The target was eL30, a protein of the large ribosomal subunit. Its binding site combined loops with adjoining parts of helices and strands.

Target sequence: MVAAKKQKKTIESINSRLALVMKSGKYCLGYKQTLKTLRQGKAKLVIIAKNAPPLRKSEIEYYALLAKTGVHHYSGNNIELGTACGKYYRVCTLAITDPGDSDIITTLPESQV

Starting minibinder, 63 residues: QSAREIERELRRAGLEYLEDDDNQEAIRYLDRAVERIDRYIREGDLRGAERVLREIIRYLRNQ

A model of the two together, with the target as the first chain:
Amino acid sequence: MVAAKKQKKTIESINSRLALVMKSGKYCLGYKQTLKTLRQGKAKLVIIAKNAPPLRKSEIEYYALLAKTGVHHYSGNNIELGTACGKYYRVCTLAITDPGDSDIITTLPESQV
Amino acid sequence: QSAREIERELRRAGLEYLEDDDNQEAIRYLDRAVERIDRYIREGDLRGAERVLREIIRYLRNQ
């Protein structure tokens, strides 16, 4: 009998998981690319910064609902999210199309609305 | 000017002038400039890194 799955380093920051997506996965940054990715059905998870403009946030949530794609509301602002993505610019919204080696999709506390 | 100061100025400039929305050309240019600066810093060529920093700041201000 295989031993139960060990929960080693059970708690990883979302930032560390996001960094792994940036290294090993596929993604699109920005409002327009996120909407396009949702419309194409390629988005596996969408992340929205805390200070995203309300109209853009609502629109993305709506398209994510239609696509049955999870939305994570990042606790930081677009500066913090941009830094977490390893970028030297603000990131307000992103879509993950391939998590690569990251478990970010399975470990986020909130999923689809 | 140290490598740390160069990276700090680059981060400040990028965060001040750019967001991920519609200016994909500037974003791509900044990403490439970051890679160039990192390479110069690894090679110990801080003058080269600073030159690229000045170039990217001028570019961002003209967007």

The site centred on the target loop from Lys87 to Cys92, which presented two tyrosines, Tyr88 and Tyr89, followed by Arg90. The binder laid its first two helices against the tyrosines, while its connecting loop ran past target Arg90 towards Leu29 and Gly30. All structures and binding outcomes here were computed, and none was measured. Each candidate was made from the incumbent, the best design up to that point.

The first candidate combined L10F and E19Y. Binder Leu10, in helix 1, had rested on target Tyr88, while Glu19, in the binder's loop, had hydrogen-bonded to target Asn78 and leaned on Arg90. With both changes in place, the binder was predicted to underperform the incumbent badly. No reliable pose emerged, so crowding by either new ring was only a possibility.

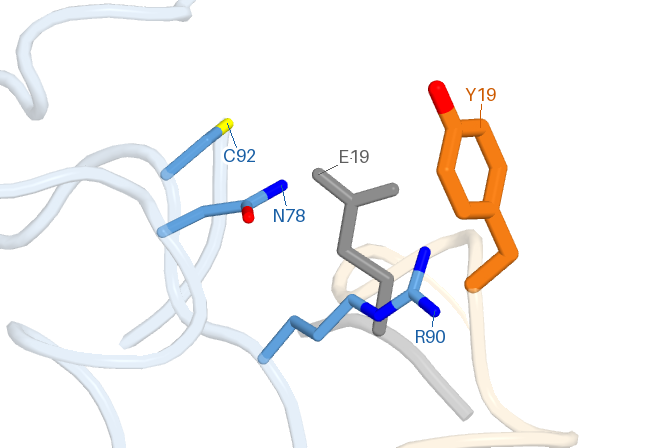
E19Y is shown with the old side chain in gray, the new one in orange, and target Asn78, Arg90 and Cys92 in blue. These views use one predicted model apiece and draw its polar contacts as dashes; the text goes by what most predictions agree on, which may be fewer bonds.

E7K and E19H replaced a helix 1 glutamate that had no steady partner and the loop glutamate beside target Asn78 and Arg90. The pair greatly helped predicted binding and was carried forward. Binder Lys7 grazed target Tyr88, and His19 held no lasting contact. Elsewhere, binder Arg11 gained a hydrogen bond to target Thr83, Asp22 bonded to the backbone of target Tyr31, and Leu18 met target Tyr89, although backbone bonds to target Tyr88 and Arg90 were lost. The benefit may have come from this resettling.

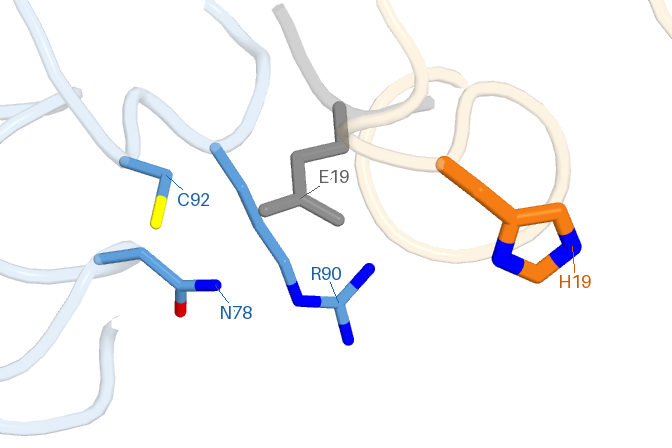
E19H is shown near target Asn78, Arg90 and Cys92.

K7W and D20L altered the lysine grazing target Tyr88 and a loop aspartate that by now had no steady contact. Against the incumbent, this candidate's modelled hold was far looser. It could not be placed with confidence. Trading exposed charges for greasy side chains may have been costly, but the two effects could not be separated.

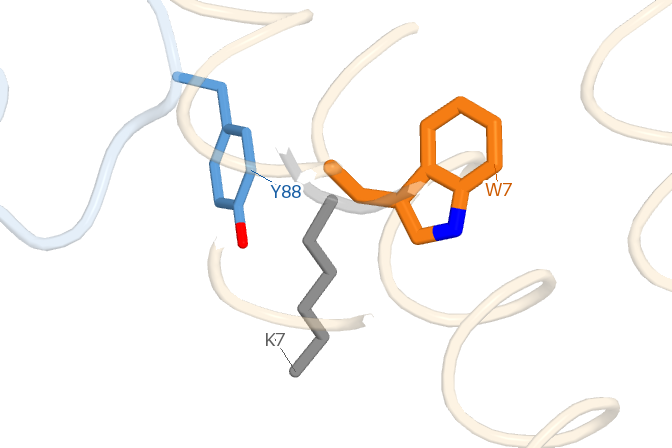
K7W is shown near target Tyr88, with the variant laid onto the earlier pose.

I27A trimmed a helix 2 side chain that lay against target Tyr89. The binder was predicted to rank above the incumbent, and replaced it. Binder Ala27 still touched that tyrosine, Leu15 regained its backbone bond to target Tyr88, and His19 and Asp21 reached target Arg90 and Cys92, respectively. A methyl group probably let the binder seat more closely than the branched isoleucine had.

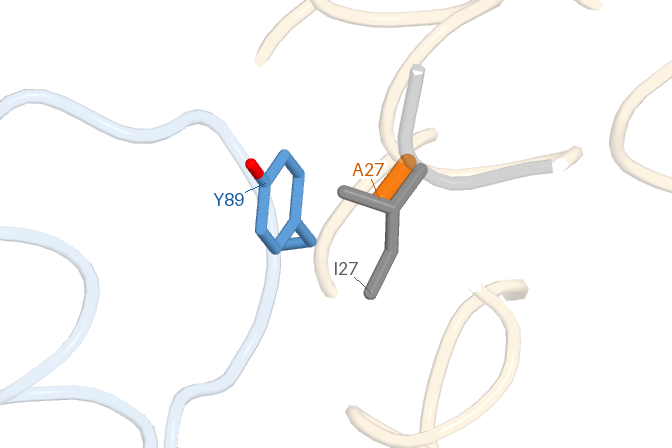
I27A is shown beside target Tyr89.

L30V shortened a helix 2 leucine that spanned target Tyr88 and Tyr89. By the prediction, this candidate probably bound worse. Binder Val30 reached only target Tyr89, and the backbone bond from binder Leu15 to target Tyr88 disappeared, suggesting that the longer side chain had helped to seat the target loop in this design.

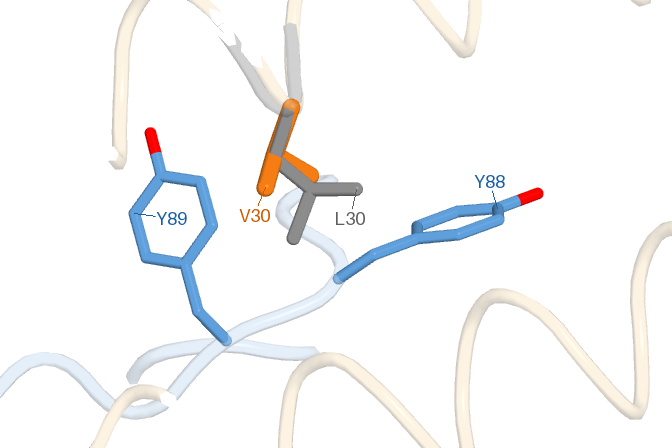
L30V is shown with target Tyr88 and Tyr89.

D21Q changed a loop aspartate that nestled against target Gly30 and Cys92 and hydrogen-bonded to the backbone of Cys92 and Thr93. With glutamine there, the binder underperformed the incumbent in the calculation. Gln21 instead met target Leu29, Tyr89, Val91 and the Arg90 backbone, while binder Asp22 stopped resting on target Tyr31. The short carboxylate apparently suited the backbone amides at its original spot better than a longer, neutral group.

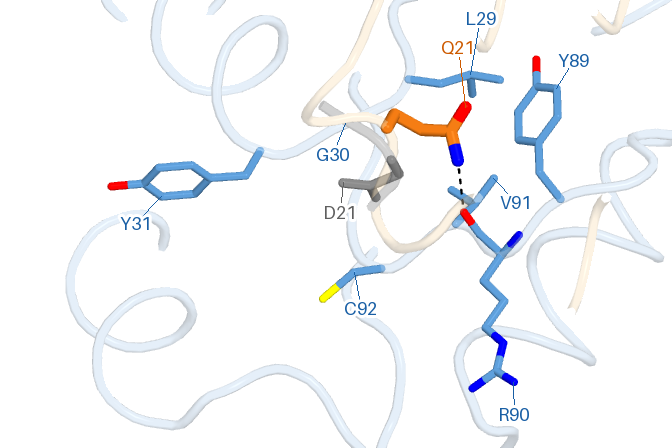
D21Q is shown among target Leu29, Gly30, Tyr89, Arg90, Val91 and Cys92.

Y17F and H19E removed the hydroxyl from an unengaged helix 1 tyrosine and replaced the histidine lying on target Arg90. Together they hurt predicted binding severely. Binder Phe17 brushed that arginine and Glu19 recovered its bond to target Asn78, but Asp21 let go of target Cys92 and Arg11 lost target Thr83. Glutamate beside arginine looked attractive locally, yet the loop may have shifted at the expense of more useful contacts.

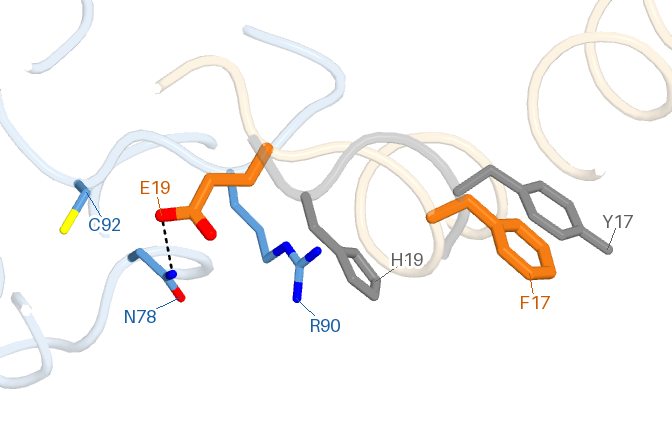
H19E and Y17F are shown with target Asn78, Arg90 and Cys92.

L18E came with Q24F. Binder Leu18, in the loop, had covered target Tyr89, and Gln24, in helix 2, had touched target Gln33 and bonded to the Leu29 backbone. The computed hold was much looser than the incumbent's. The pose shifted as Glu18 bonded to target Asn78 and formed a salt bridge with Arg90, while Phe24 kept only target Gln33. Binder Leu15 lost both its contact with target Tyr89 and its backbone bond to Tyr88. The new salt bridge seemingly could not repay those losses.

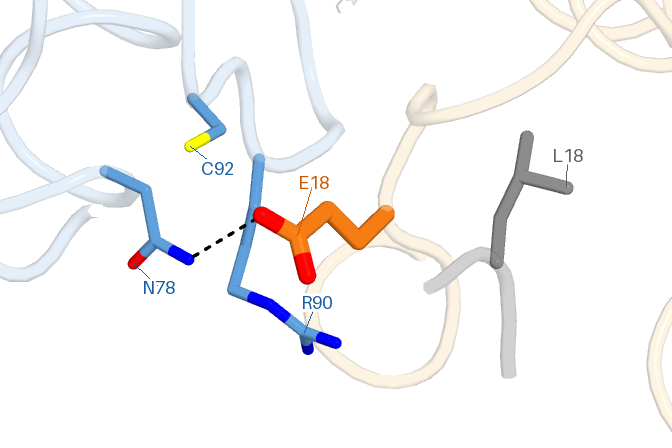
L18E is shown near target Asn78, Arg90 and Cys92, with the old binder laid onto the new pose.

G14W and D21Y put rings in place of a helix 1 glycine that skimmed both target tyrosines and the aspartate bonded to target Cys92 and Thr93. The binder's predicted rank fell far below the incumbent's. No dependable pose was found. Tryptophan may have lacked room, and tyrosine would have been a poor substitute for a compact carboxylate.

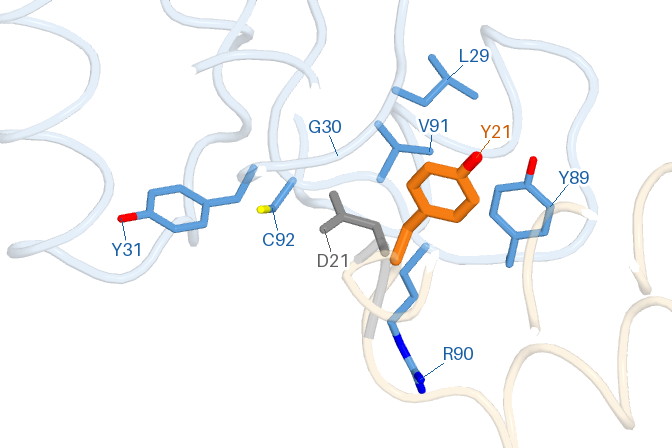
D21Y is shown with target Leu29 to Tyr31 and Tyr89 to Cys92.

K7E restored the starting glutamate where lysine lightly touched target Tyr88. This candidate was expected to bind far worse. Glutamate made the same glancing touch, so the contacts did not explain the result. A longer-range electrostatic effect was plausible, and the reversal suggested that E7K had contributed to the earlier gain.

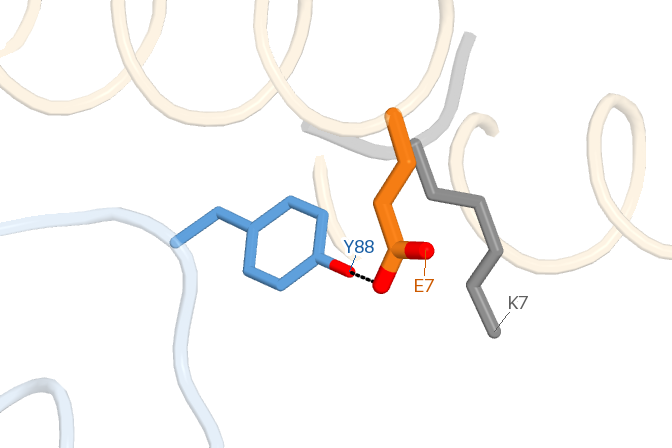
K7E is shown beside target Tyr88.

L30S put a small polar residue in place of the leucine bridging target Tyr88 and Tyr89. With serine there, the binder fell well short of the incumbent in the prediction. Only the contact with target Tyr89 survived, and serine presumably offered too little nonpolar surface to the rings.

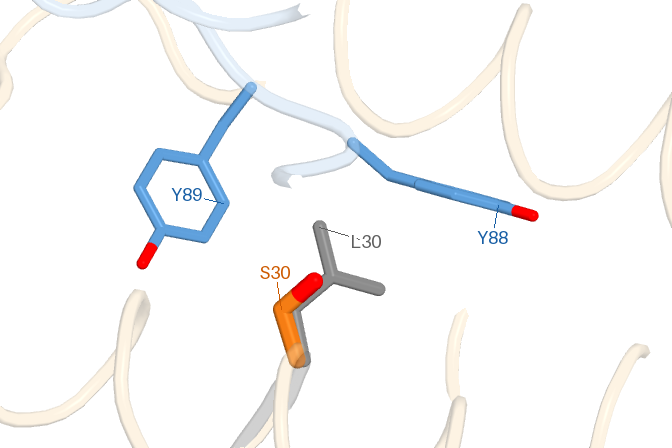
L30S is shown with target Tyr88 and Tyr89.

K7I and D21F placed hydrophobic residues at the lysine near target Tyr88 and the aspartate against target Gly30, Cys92 and Thr93. The changes hurt computed binding. Binder Ile7 still grazed the tyrosine, whereas Phe21 moved to target Tyr89 and made a backbone bond with Arg90. As with glutamine, losing the aspartate's hydrogen bonds was a likely cost, though removing the lysine may also have mattered.

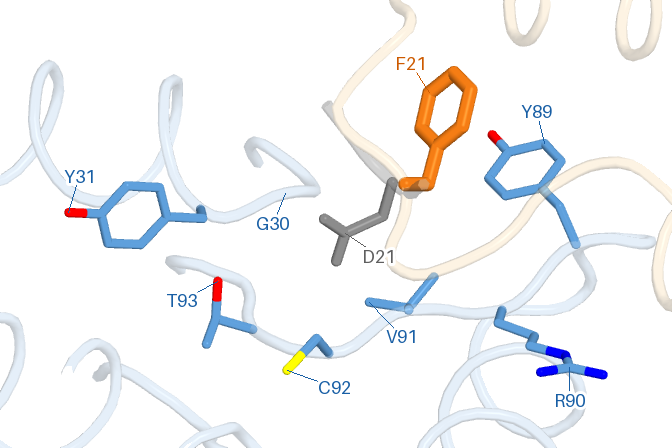
D21F is shown among target Gly30, Tyr89, Arg90, Cys92 and Thr93.

L30V and V34M altered the leucine across both target tyrosines and the valine one turn along, which sat on target Tyr88. The modelled grip was far looser than the incumbent's. Binder Val30 touched only target Tyr89, while Met34 stayed on target Tyr88. Since the drop exceeded that of L30V alone, the long, flexible methionine probably added a penalty.

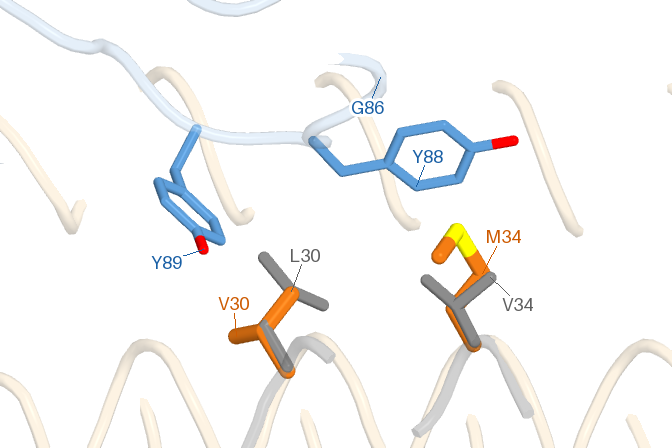
L30V and V34M are shown with target Gly86, Tyr88 and Tyr89.

V34M was next paired with E35P, changing the valine on target Tyr88 and its helix 2 neighbour, which had no steady target contact. The binder was predicted to rank far below the incumbent. Met34 kept the tyrosine contact, but binder His19 left target Arg90. Proline, lacking a backbone amide hydrogen, may have disturbed the helix on top of any cost from methionine.

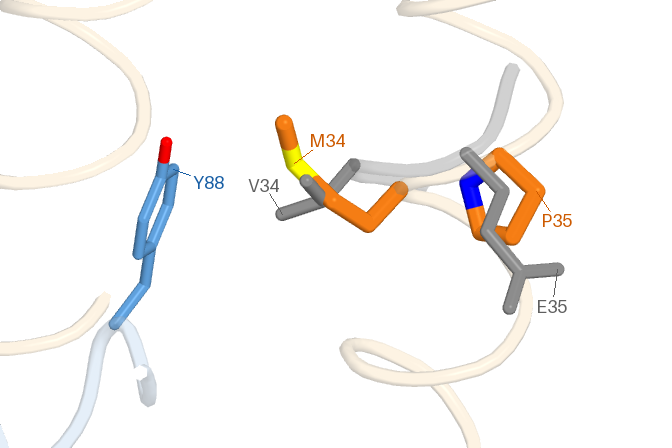
V34M and E35P are shown with target Tyr88.

G14L and D31L replaced the glycine beside the target tyrosines and a helix 2 aspartate that formed a salt bridge with target Lys87 and a hydrogen bond with Tyr89. As modelled, this candidate probably bound much worse. Its placement was uncertain. Leucine could make neither polar interaction, and bulk at binder position 14 was again suspect, though never tested alone.

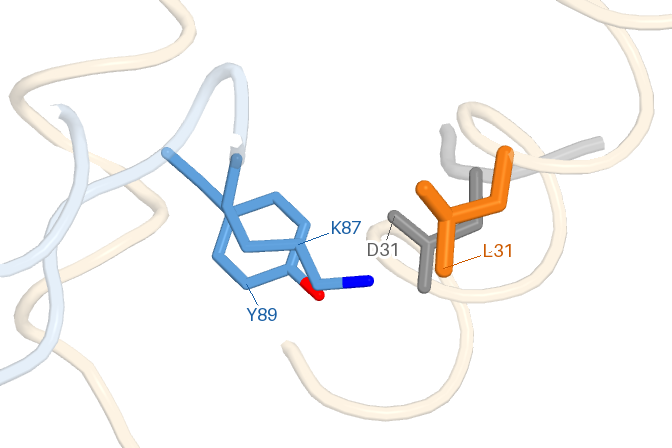
D31L is shown near target Lys87 and Tyr89, with the variant laid onto the earlier pose.

R11E came with D22N. Binder Arg11, in helix 1, had bonded to target Thr83 and lain on Tyr88. Binder Asp22, in the loop, had engaged the backbone of target Tyr31 and Lys32 and formed a salt bridge with Arg56. With both changes, the binder greatly underperformed the incumbent in the calculation. Glu11 retained only the tyrosine contact, and Asn22 had no steady partner. Asparagine's similar size pointed to charge as important at position 22, although the reversal at position 11 could have shared the blame.

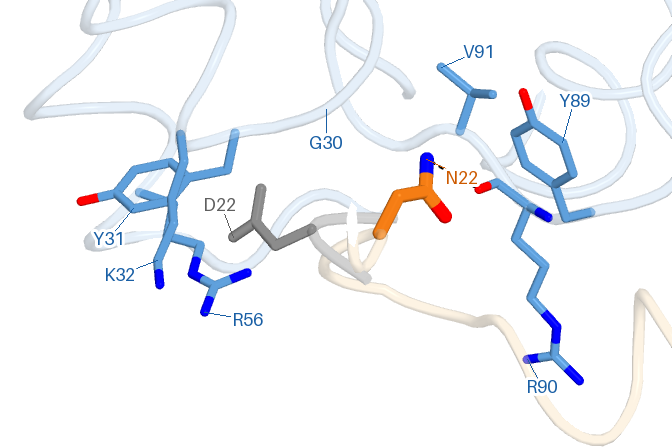
D22N is shown with target residues including Tyr31, Lys32 and Arg56.

L30V and I56A shortened the leucine on both target tyrosines and a helix 3 isoleucine with no steady target contact. The pair helped predicted binding and was kept. Binder Val30 again touched only target Tyr89, and Ala56 remained unengaged. Because L30V alone had lost to the same incumbent, I56A made the difference, at least alongside valine. The contacts did not show why, though repacking within the binder was possible.

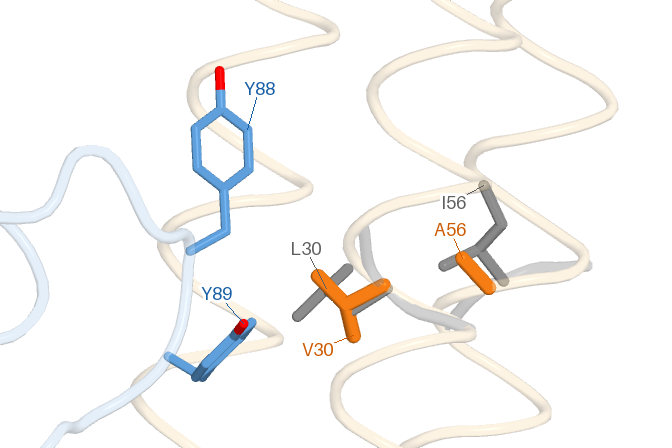
L30V and I56A are shown with target Tyr88 and Tyr89.

That candidate was the best overall, carrying E7K, E19H, I27A, L30V and I56A. It was predicted to bind far better than the start, with a confidently modelled interface.

Final sequence: QSAREIKRELRRAGLEYLHDDDNQEAARYVDRAVERIDRYIREGDLRGAERVLREAIRYLRNQ

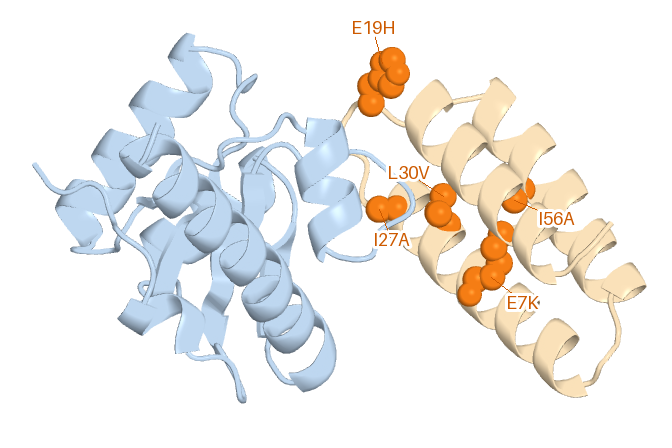
The final complex is shown with the target in pale blue, the binder in pale orange, and side chains that differ from the start as orange spheres.

The predictions favored a closely fitted nonpolar surface over the target tyrosines. Binder Leu10, Arg11 and Val34 covered target Tyr88, binder Leu18, Ala27 and Val30 covered target Tyr89, and binder Leu15 spanned both while bonding to the target backbone. Alanine beat isoleucine at position 27, and position 30 preferred a hydrophobic side chain, with valine succeeding only alongside I56A.

Around that patch, the favored designs kept short acidic side chains: Asp21 for the backbone of target Cys92 and Thr93, Asp22 for target Tyr31, Lys32 and Arg56, and Asp31 for target Lys87 and Tyr89. They also carried Lys7, His19 beside target Arg90, and Gln24 on the target Leu29 backbone. The predictions argued against glutamate at binder position 7, glutamine at 21 and serine at 30. On the weaker evidence of paired changes, they also disfavored bulk at 14, acids at 11, 18 or 19, loss of charge at 22 or 31, methionine at 34 and proline within helix 2.